# Fitting a nanobody to a sulfur carrier protein

How does a binder cover an oily patch of protein without stranding the charges around it? That was the problem posed by the molybdopterin synthase sulfur carrier subunit from Acidobacteriota, where phenylalanine and methionine sat on exposed strands close to arginine and glutamate.

The target: MKREICIRVMFFASTADVVGKRTIEVLVPEGSKSKELFDKLIAEFPELSDKKLLFAVNQEYANGNEVLRDGDEVAIFTPVSGG

The starting nanobody: QVQLQESGGGSVQAGGSLRLSCVASGSGYILLAMDWYRQAPGKQRELVAGIFGRDITYYGDFVKGRFTISRDNAKNTVYLQMDSLKPEDTAVYYCAALFRTGSRAYYEYWGHGTQVTVSS

Backbone model:
């Protein structure tokens, strides 16, 4: 019943600098919502909480209510600063 | 295998413009993101601009509206339009790309860089 799925997490802009990695794999329980993954990432990398973050799931902006599936791609950004 | 080639670098006087191009070649991949970074002598490499997926763009703080990233309809070429150039923009500019092949093979490739020199 409790199976884990694998999510590819990608860090962009200053979030990559904070984490020190471009990509990682994260295991979450099957049926997890994206917010649960976001919270797990902030717990693992607390310096992310100092930034205003945007998230995407499968190349679409995310609000935390997306149900994750195995192999989903999650991207993390800081918002556009000064264009 | 994927290859990246930067072009468009050169010398320009302050206030001038340059347009950088990065072409990704090869097949059998999904291009997830393309970024421009720069590195000046004695400084750490820093993000200039990037584009993720179709329309998510981001810029480094120092850009302040002077640079614009775009991609063409073919999705394998990314441009960096650099306006109002300052001597402080002098650096080697690198293209970096994140690709996926198959189901879960992720790669980050970097170009060799192109020199931008802005004289006062």
């Amino acid at each position: 019943m409790k199976r884990e799925i694998c999510i590819r997490v990608m860090f962009f802009a200053s979030t990559a600098d904070v984490v020190g990695k471009r990509t990682i794999e994260v295991l979450v329980p099957e049926g997890s919502k994206s917010k649960e993954l976001f919270d797990k990432l902030i717990a693992e990398f607390p310096e992310l909480s100092d930034k205003k973050l945007l998230f995407a799931v499968n190349q679409e902006y995310a609000n935390g209510n997306e149900v994750l599936r195995d192999g989903d791609e999650v991207a993390i950004f800081t918002p556009v600063s000064g264009g | 295998q994927v290859q990246l080639q930067e072009s468009g670098g050169g010398s320009v006087q302050a206030g001038g413009s340059l347009r950088l191009s990065c072409v990704a070649s090869g097949s059998g991949y999904i291009l997830l993101a393309m970024d421009w970074y720069r590195q000046a002598p004695g400084k750490q490499r820093e993000l200039v601009a990037g584009i993720f997926g179709r329309d998510i763009t981001y810029y480094g703080d120092f850009v302040k509206g002077r640079f614009t990233i775009s991609r063409d309809n073919a999705k394998n070429t990314v441009y960096l339009q650099m306006d109002s150039l300052k001597p402080e923009d002098t650096a080697v500019y690198y293209c970096a790309a994140l690709f996926r092949t198959g189901s879960r093979a992720y790669y980050e490739y970097w170009g060799h860089g192109t020199q931008v020199t802005v004289s006062s």

Every structure and binding effect here was computed, and none was measured. Numbering runs sequentially along each chain, not by an antibody scheme.

At the outset, the binder's CDR2 lay against target F12 and F77, while CDR1 and CDR3 supplied salt bridges. Each design was built on the current lead and compared with it.

## CDR2 and the aromatic patch

We began with F52L/I56V/R104M. Binder F52 had touched target M10, F12, Q59, A75 and F77, I56 had rested on target Y61 and F77, and R104 had paired with target D70. These edits seemed to leave predicted affinity where it was, so the lead stood. L52 kept only F12 and Q59, V56 added target E60, and M104 found no steady partner. Binder S103 gained a backbone hydrogen bond to target R8. Gains and losses may have cancelled.

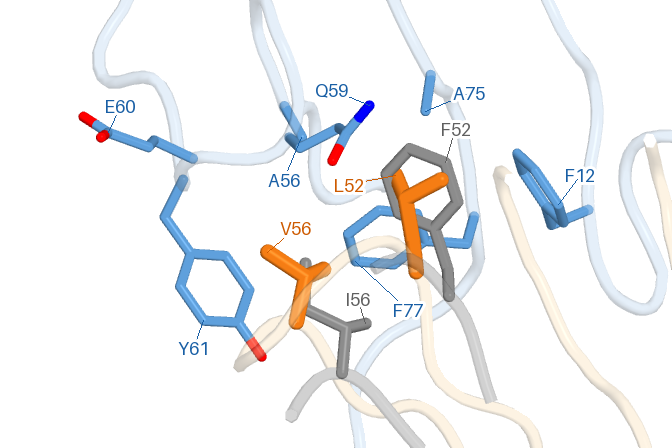
F52L and I56V near target F12, Y61 and F77, with old side chains gray, new ones orange and target residues blue. Here and below, any dashes link polar atoms that lie close in one sampled model; a bond that most other predictions lack is treated as absent in the text.

Next came F52L alone, replacing that same broadly contacting ring. Once leucine was in place, the binder was predicted to bind more tightly, and this became the current lead. L52 touched just target Q59, but binder L32 reached target E73 and binder Y37 hydrogen-bonded to target R22. Perhaps the smaller residue let the surrounding surface settle, a benefit apparently offset by its earlier companions.

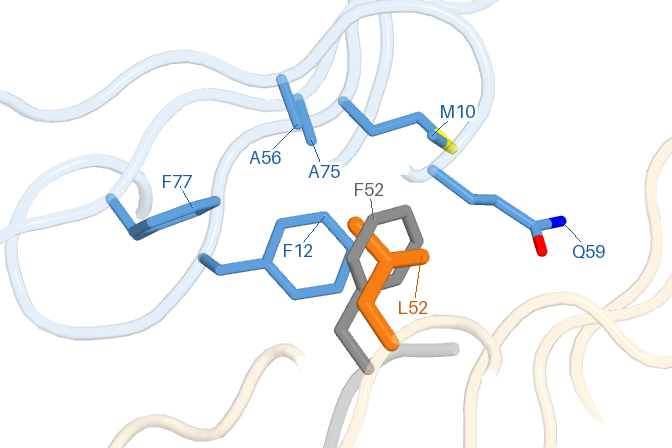
F52L among target M10, F12, Q59 and F77.

I56F/L98I changed the residue lying against target Q59, E60, Y61 and F77, along with a CDR3 leucine on target M10. The short version: likely much worse binding, and the lead stayed. The model could not place this variant reliably, so crowding by the ring or by isoleucine's branch remained a guess.

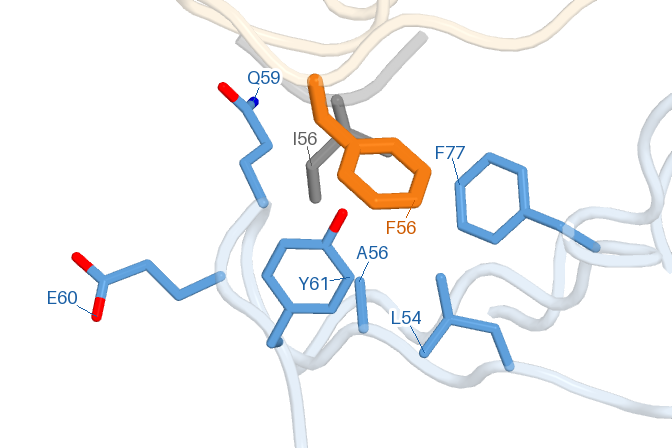
I56F beside target Q59, E60, Y61 and F77.

In Y58W/A105E, the old tyrosine had touched target F12, and the alanine had no steady partner. The pair appeared to leave predicted affinity far higher and was carried forward. W58 spanned target F12, A13 and F77, while binder L98 gained target F12, R22 and T23. E105 made no lasting contact. The broad indole ring, well suited to covering exposed nonpolar surface, was the likelier cause, though it was not tested alone.

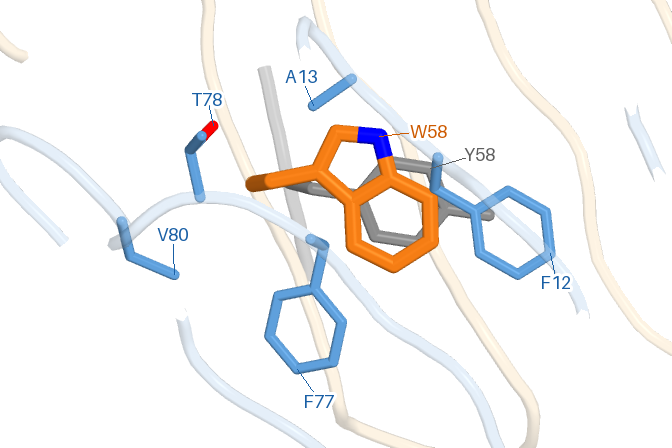
Y58W with target F12, A13 and F77.

## CDR3 and the charged rim

L98F/S103G/E108D followed. L98 had nestled against target M10, F12, R22 and T23, S103 had no steady partner, and E108 had paired with target R22. Once these edits were made, modelled binding was tighter, giving us a new lead. F98 retained M10, F12 and R22, D108 kept the salt bridge, and G103 stayed free. An aromatic face could suit both the methionine and the arginine, but the credit could not be divided among the edits.

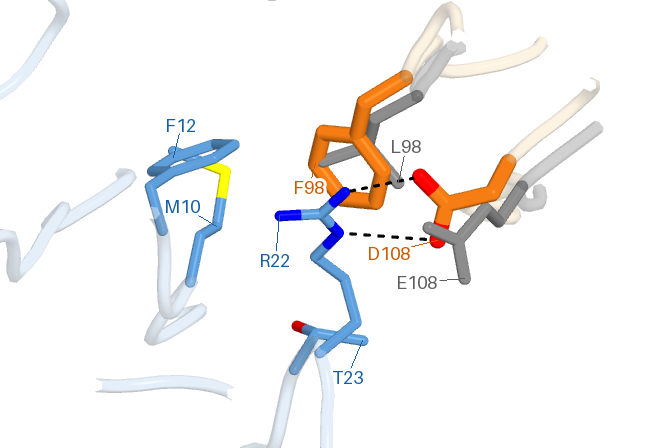
L98F and E108D near target M10, F12, R22 and T23.

Then came W58Y/Y106Q/D108V. W58 had covered target F12, A13, F77 and P79. Y106 had leaned on target R8 and E73, hydrogen-bonding to the latter, and D108 had paired with target R22. In brief, binding was likely much worse, and we kept the lead. No trustworthy pose emerged. Shrinking one ring, removing another and erasing a charge could each have contributed.

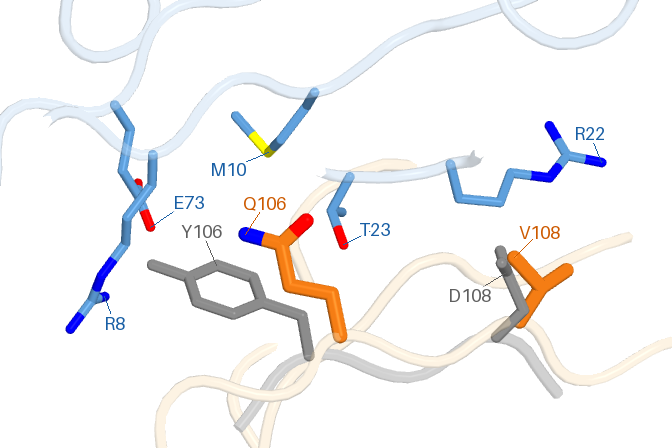
Y106Q and D108V near target R8, R22 and E73.

I56L/R104L/D108Y altered the isoleucine on target Q59, E60, Y61 and F77, the arginine now paired with target E73, and the aspartate paired with target R22. This seemed to lower predicted affinity, and it was set aside. L56 lost E60 and F77, L104 lay against target R8, and Y108 against R22, while binder Y106 gained target T23. The new packing probably failed to repay the lost salt bridges and the poorer fit at 56.

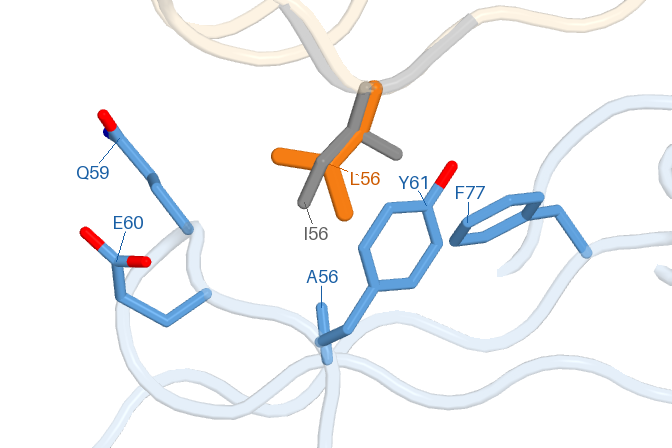
I56L beside target Q59, Y61 and F77.

## The loops around the contact surface

G102P changed a CDR3 glycine that had no steady target contact. With proline installed, the binder was expected to bind as before, so the lead stood. P102 also stayed clear of the target. Proline restricts the backbone, but this loop apparently accepted that without benefit.

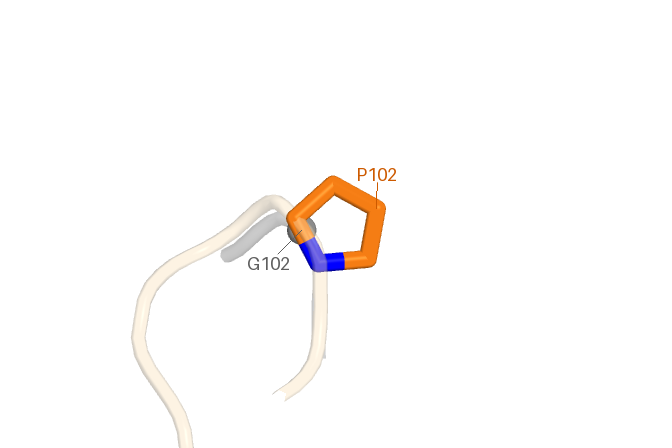
G102P, with no target residue close enough to draw.

In L32F/I56Y/Y59R, the old leucine had only grazed target M10, Q59 and E73, and I56 had occupied its usual patch around target Y61. Binder Y59 had made backbone-to-backbone hydrogen bonds with target P79 and S81. The prediction in short: much worse binding, with no change of lead. The complex could not be modelled with confidence. A ring at 56 was again a suspect, though the other edits could have been responsible.

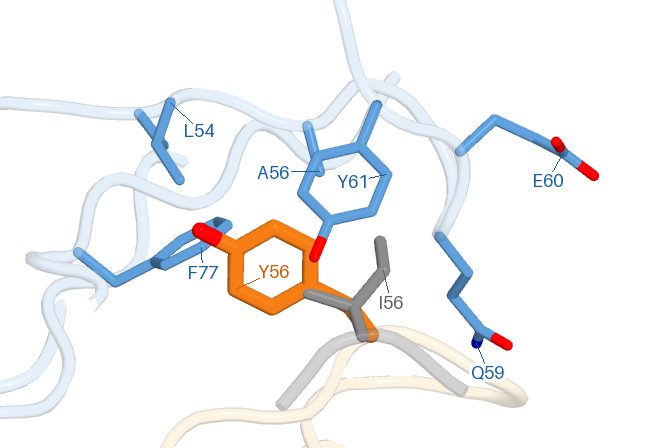
I56Y laid onto the earlier design's pose, near target Q59, Y61 and F77.

R54K/G102P involved two residues without steady target partners. It appeared to leave predicted affinity unchanged and was not retained. Neither new residue engaged the target, and lysine preserved the positive charge, so there was probably little for the interface to notice.

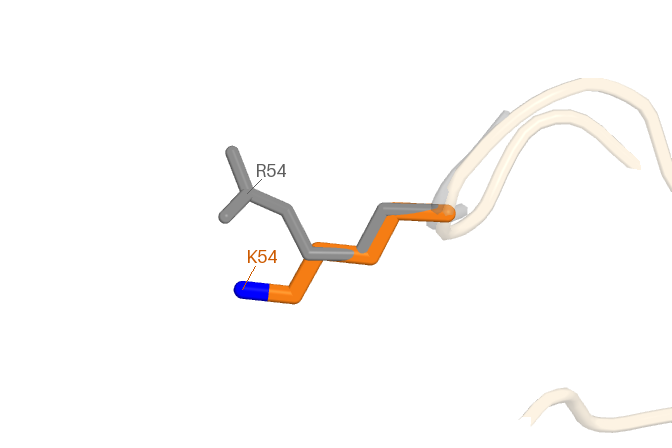
R54K, with no target residue within drawing range.

Y29L/T101S changed a CDR1 tyrosine and a CDR3 threonine, neither in lasting contact with the target. Once both were swapped, computed binding was much as before, and the lead stayed. The replacements were equally unengaged, suggesting that the ring and the methyl group had contributed little.

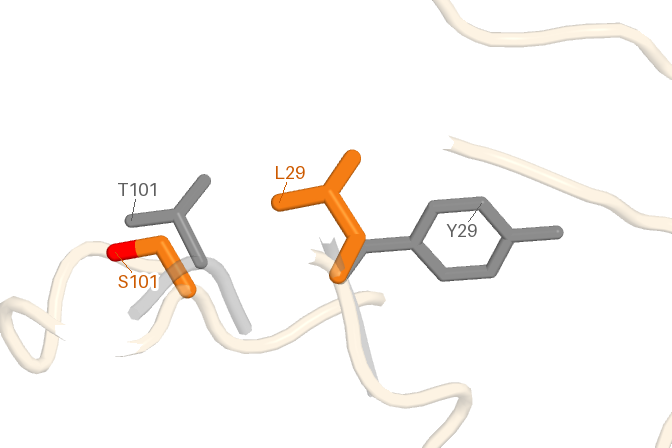
Y29L and T101S, with no target residue near enough to show.

I30T/T101S paired that same CDR3 edit with one at an isoleucine that also lacked a steady partner. The short version: likely no change, and the same lead. T30 and S101 formed no stable contacts, so the added polarity presumably just faced water.

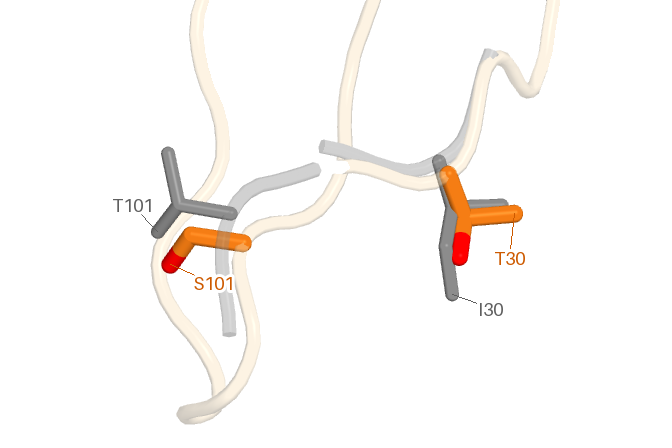
I30T and T101S, without nearby target residues to draw.

## CDR1 and its neighbors across the interface

L32G/I56V trimmed the leucine brushing target M10, Q59 and E73, and the isoleucine on target Q59, E60, Y61 and F77. Predicted affinity seemed to stay where it was, as did the lead. G32 barely reached Q59, and V56 traded Q59 for target A56. Binder T57 gained a backbone hydrogen bond to target Y61, and R104 a salt bridge to target E25. However, L52 lost target F12, and binder R100 approached the like charge of target R8. These shifts may have balanced, with valine preserving isoleucine's branched shape.

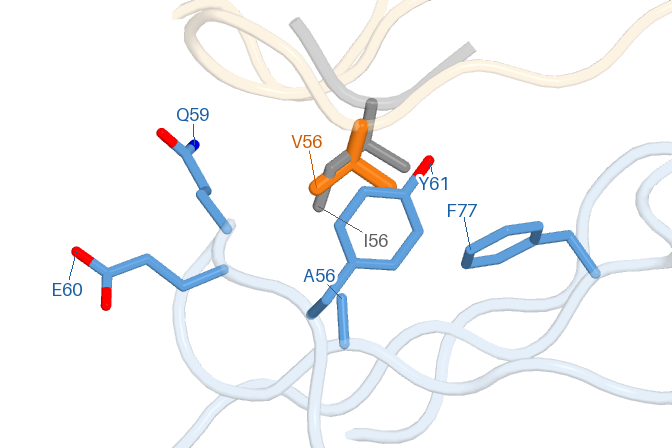
I56V among target A56, E60, Y61 and F77.

L32I/Y59I/Y106M changed that lightly touching leucine, the tyrosine whose backbone bonded to target P79 and S81, and the tyrosine on target R8 and E73. Once these were in, the binder was predicted to bind far more loosely, so they were dropped. I32 met target M10, I59 kept only the S81 bond, and binder I56 lost target Q59. M106 touched target R8, M10 and E73 but lacked the hydrogen bond to E73. Nonpolar contact may have been a poor substitute for the lost hydrogen bonds.

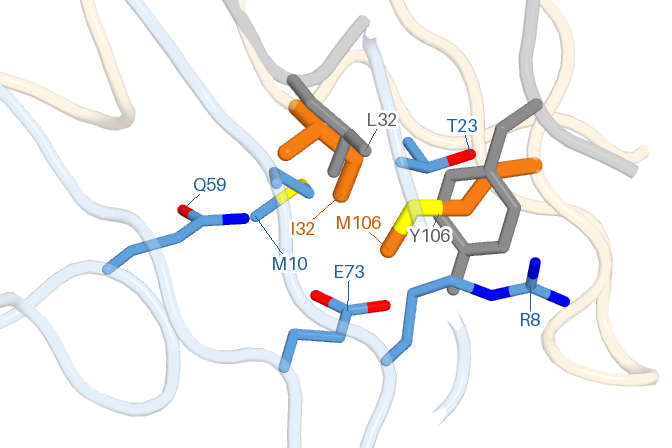
Y106M and L32I near target R8, M10 and E73.

L32M/I56F/W58Y revisited the same leucine, the isoleucine by target Y61, and the tryptophan over target F12, A13, F77 and P79. Put briefly, binding was likely much worse, and the lead held. M32 reached target M10, and F56 exchanged target E60 for A56. Y58 lost F77 and P79, while binder A33 lost F12. Thinner coverage of the aromatic patch was a plausible cause, perhaps compounded by bulk at 56.

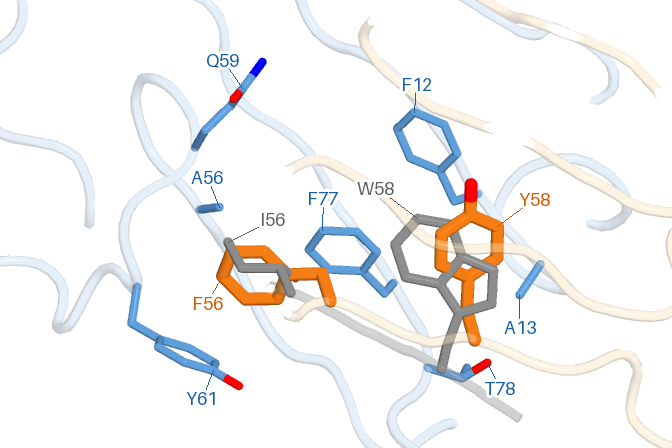
I56F and W58Y near target F12, Y61 and F77.

In D35E/I56V/Y106L, the aspartate had paired with target R22, I56 had lain on its patch around target Y61, and Y106 had held target R8 and E73. The combination appeared to leave predicted affinity far lower and was not kept. E35 retained the salt bridge and added target F12 and a hydrogen bond to the backbone of target A13. V56 lost target Q59, and L106 lay on target R8, M10 and T23, abandoning E73. Binder L32 gained E73 and R104 made a backbone hydrogen bond to R8, but L52 lost F12 and W58 lost A13. Since I56V had appeared in neutral designs, suspicion fell on the missing tyrosine or on the longer acid displacing its neighbors.

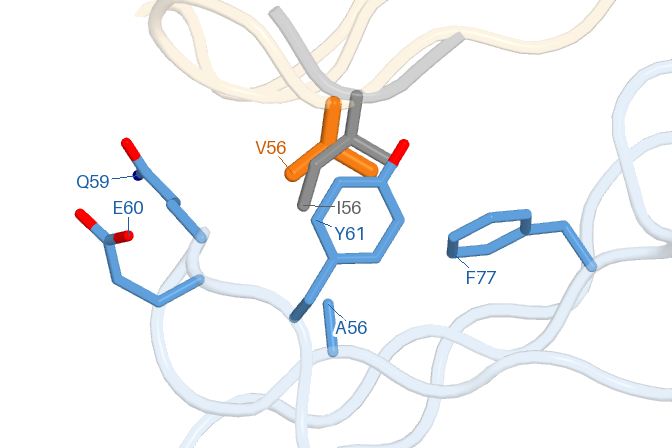
I56V beside target E60, Y61 and F77.

## What this target wants from a binder

The best design overall carried F52L/Y58W/L98F/S103G/A105E/E108D. Its predicted binding was far better than that of the starting nanobody, although its modelled interface was only moderately confident.

Its sequence: QVQLQESGGGSVQAGGSLRLSCVASGSGYILLAMDWYRQAPGKQRELVAGILGRDITWYGDFVKGRFTISRDNAKNTVYLQMDSLKPEDTAVYYCAAFFRTGGREYYDYWGHGTQVTVSS

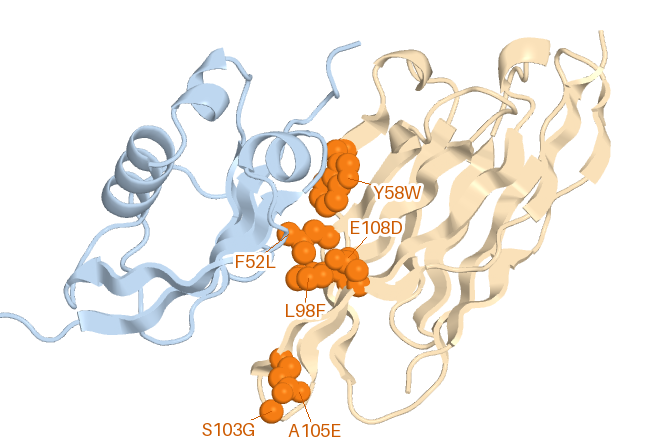
The whole final complex, with the target pale blue, the binder pale orange and the side chains that differ from the start as orange spheres.

The predictions favored nonpolar cover for target F12 and its neighbors: tryptophan at binder position 58, phenylalanine at 98 and the smaller leucine at 52, alongside the unedited A33 and L47. Of these choices, only F52L was tested alone. Position 56 seemed to suit isoleucine or valine against target Y61 and F77.

Around that core, they favored polar partners: binder acids at 35 and 108 for target R22, arginines at 100 and 104 for target E73, and a tyrosine at 106 that could both pack and hydrogen-bond. Backbone bonds from binder Y59 and D61 held the target's tail around S81. The edits tried at binder positions 29, 30, 54, 101 and 102 made little difference.

The predictions argued against a ring at 56, a return to tyrosine at 58, replacing Y106, and trading the rim's salt bridges for hydrophobic contact. Each of those warnings came from combined edits, so none was pinned to a single residue.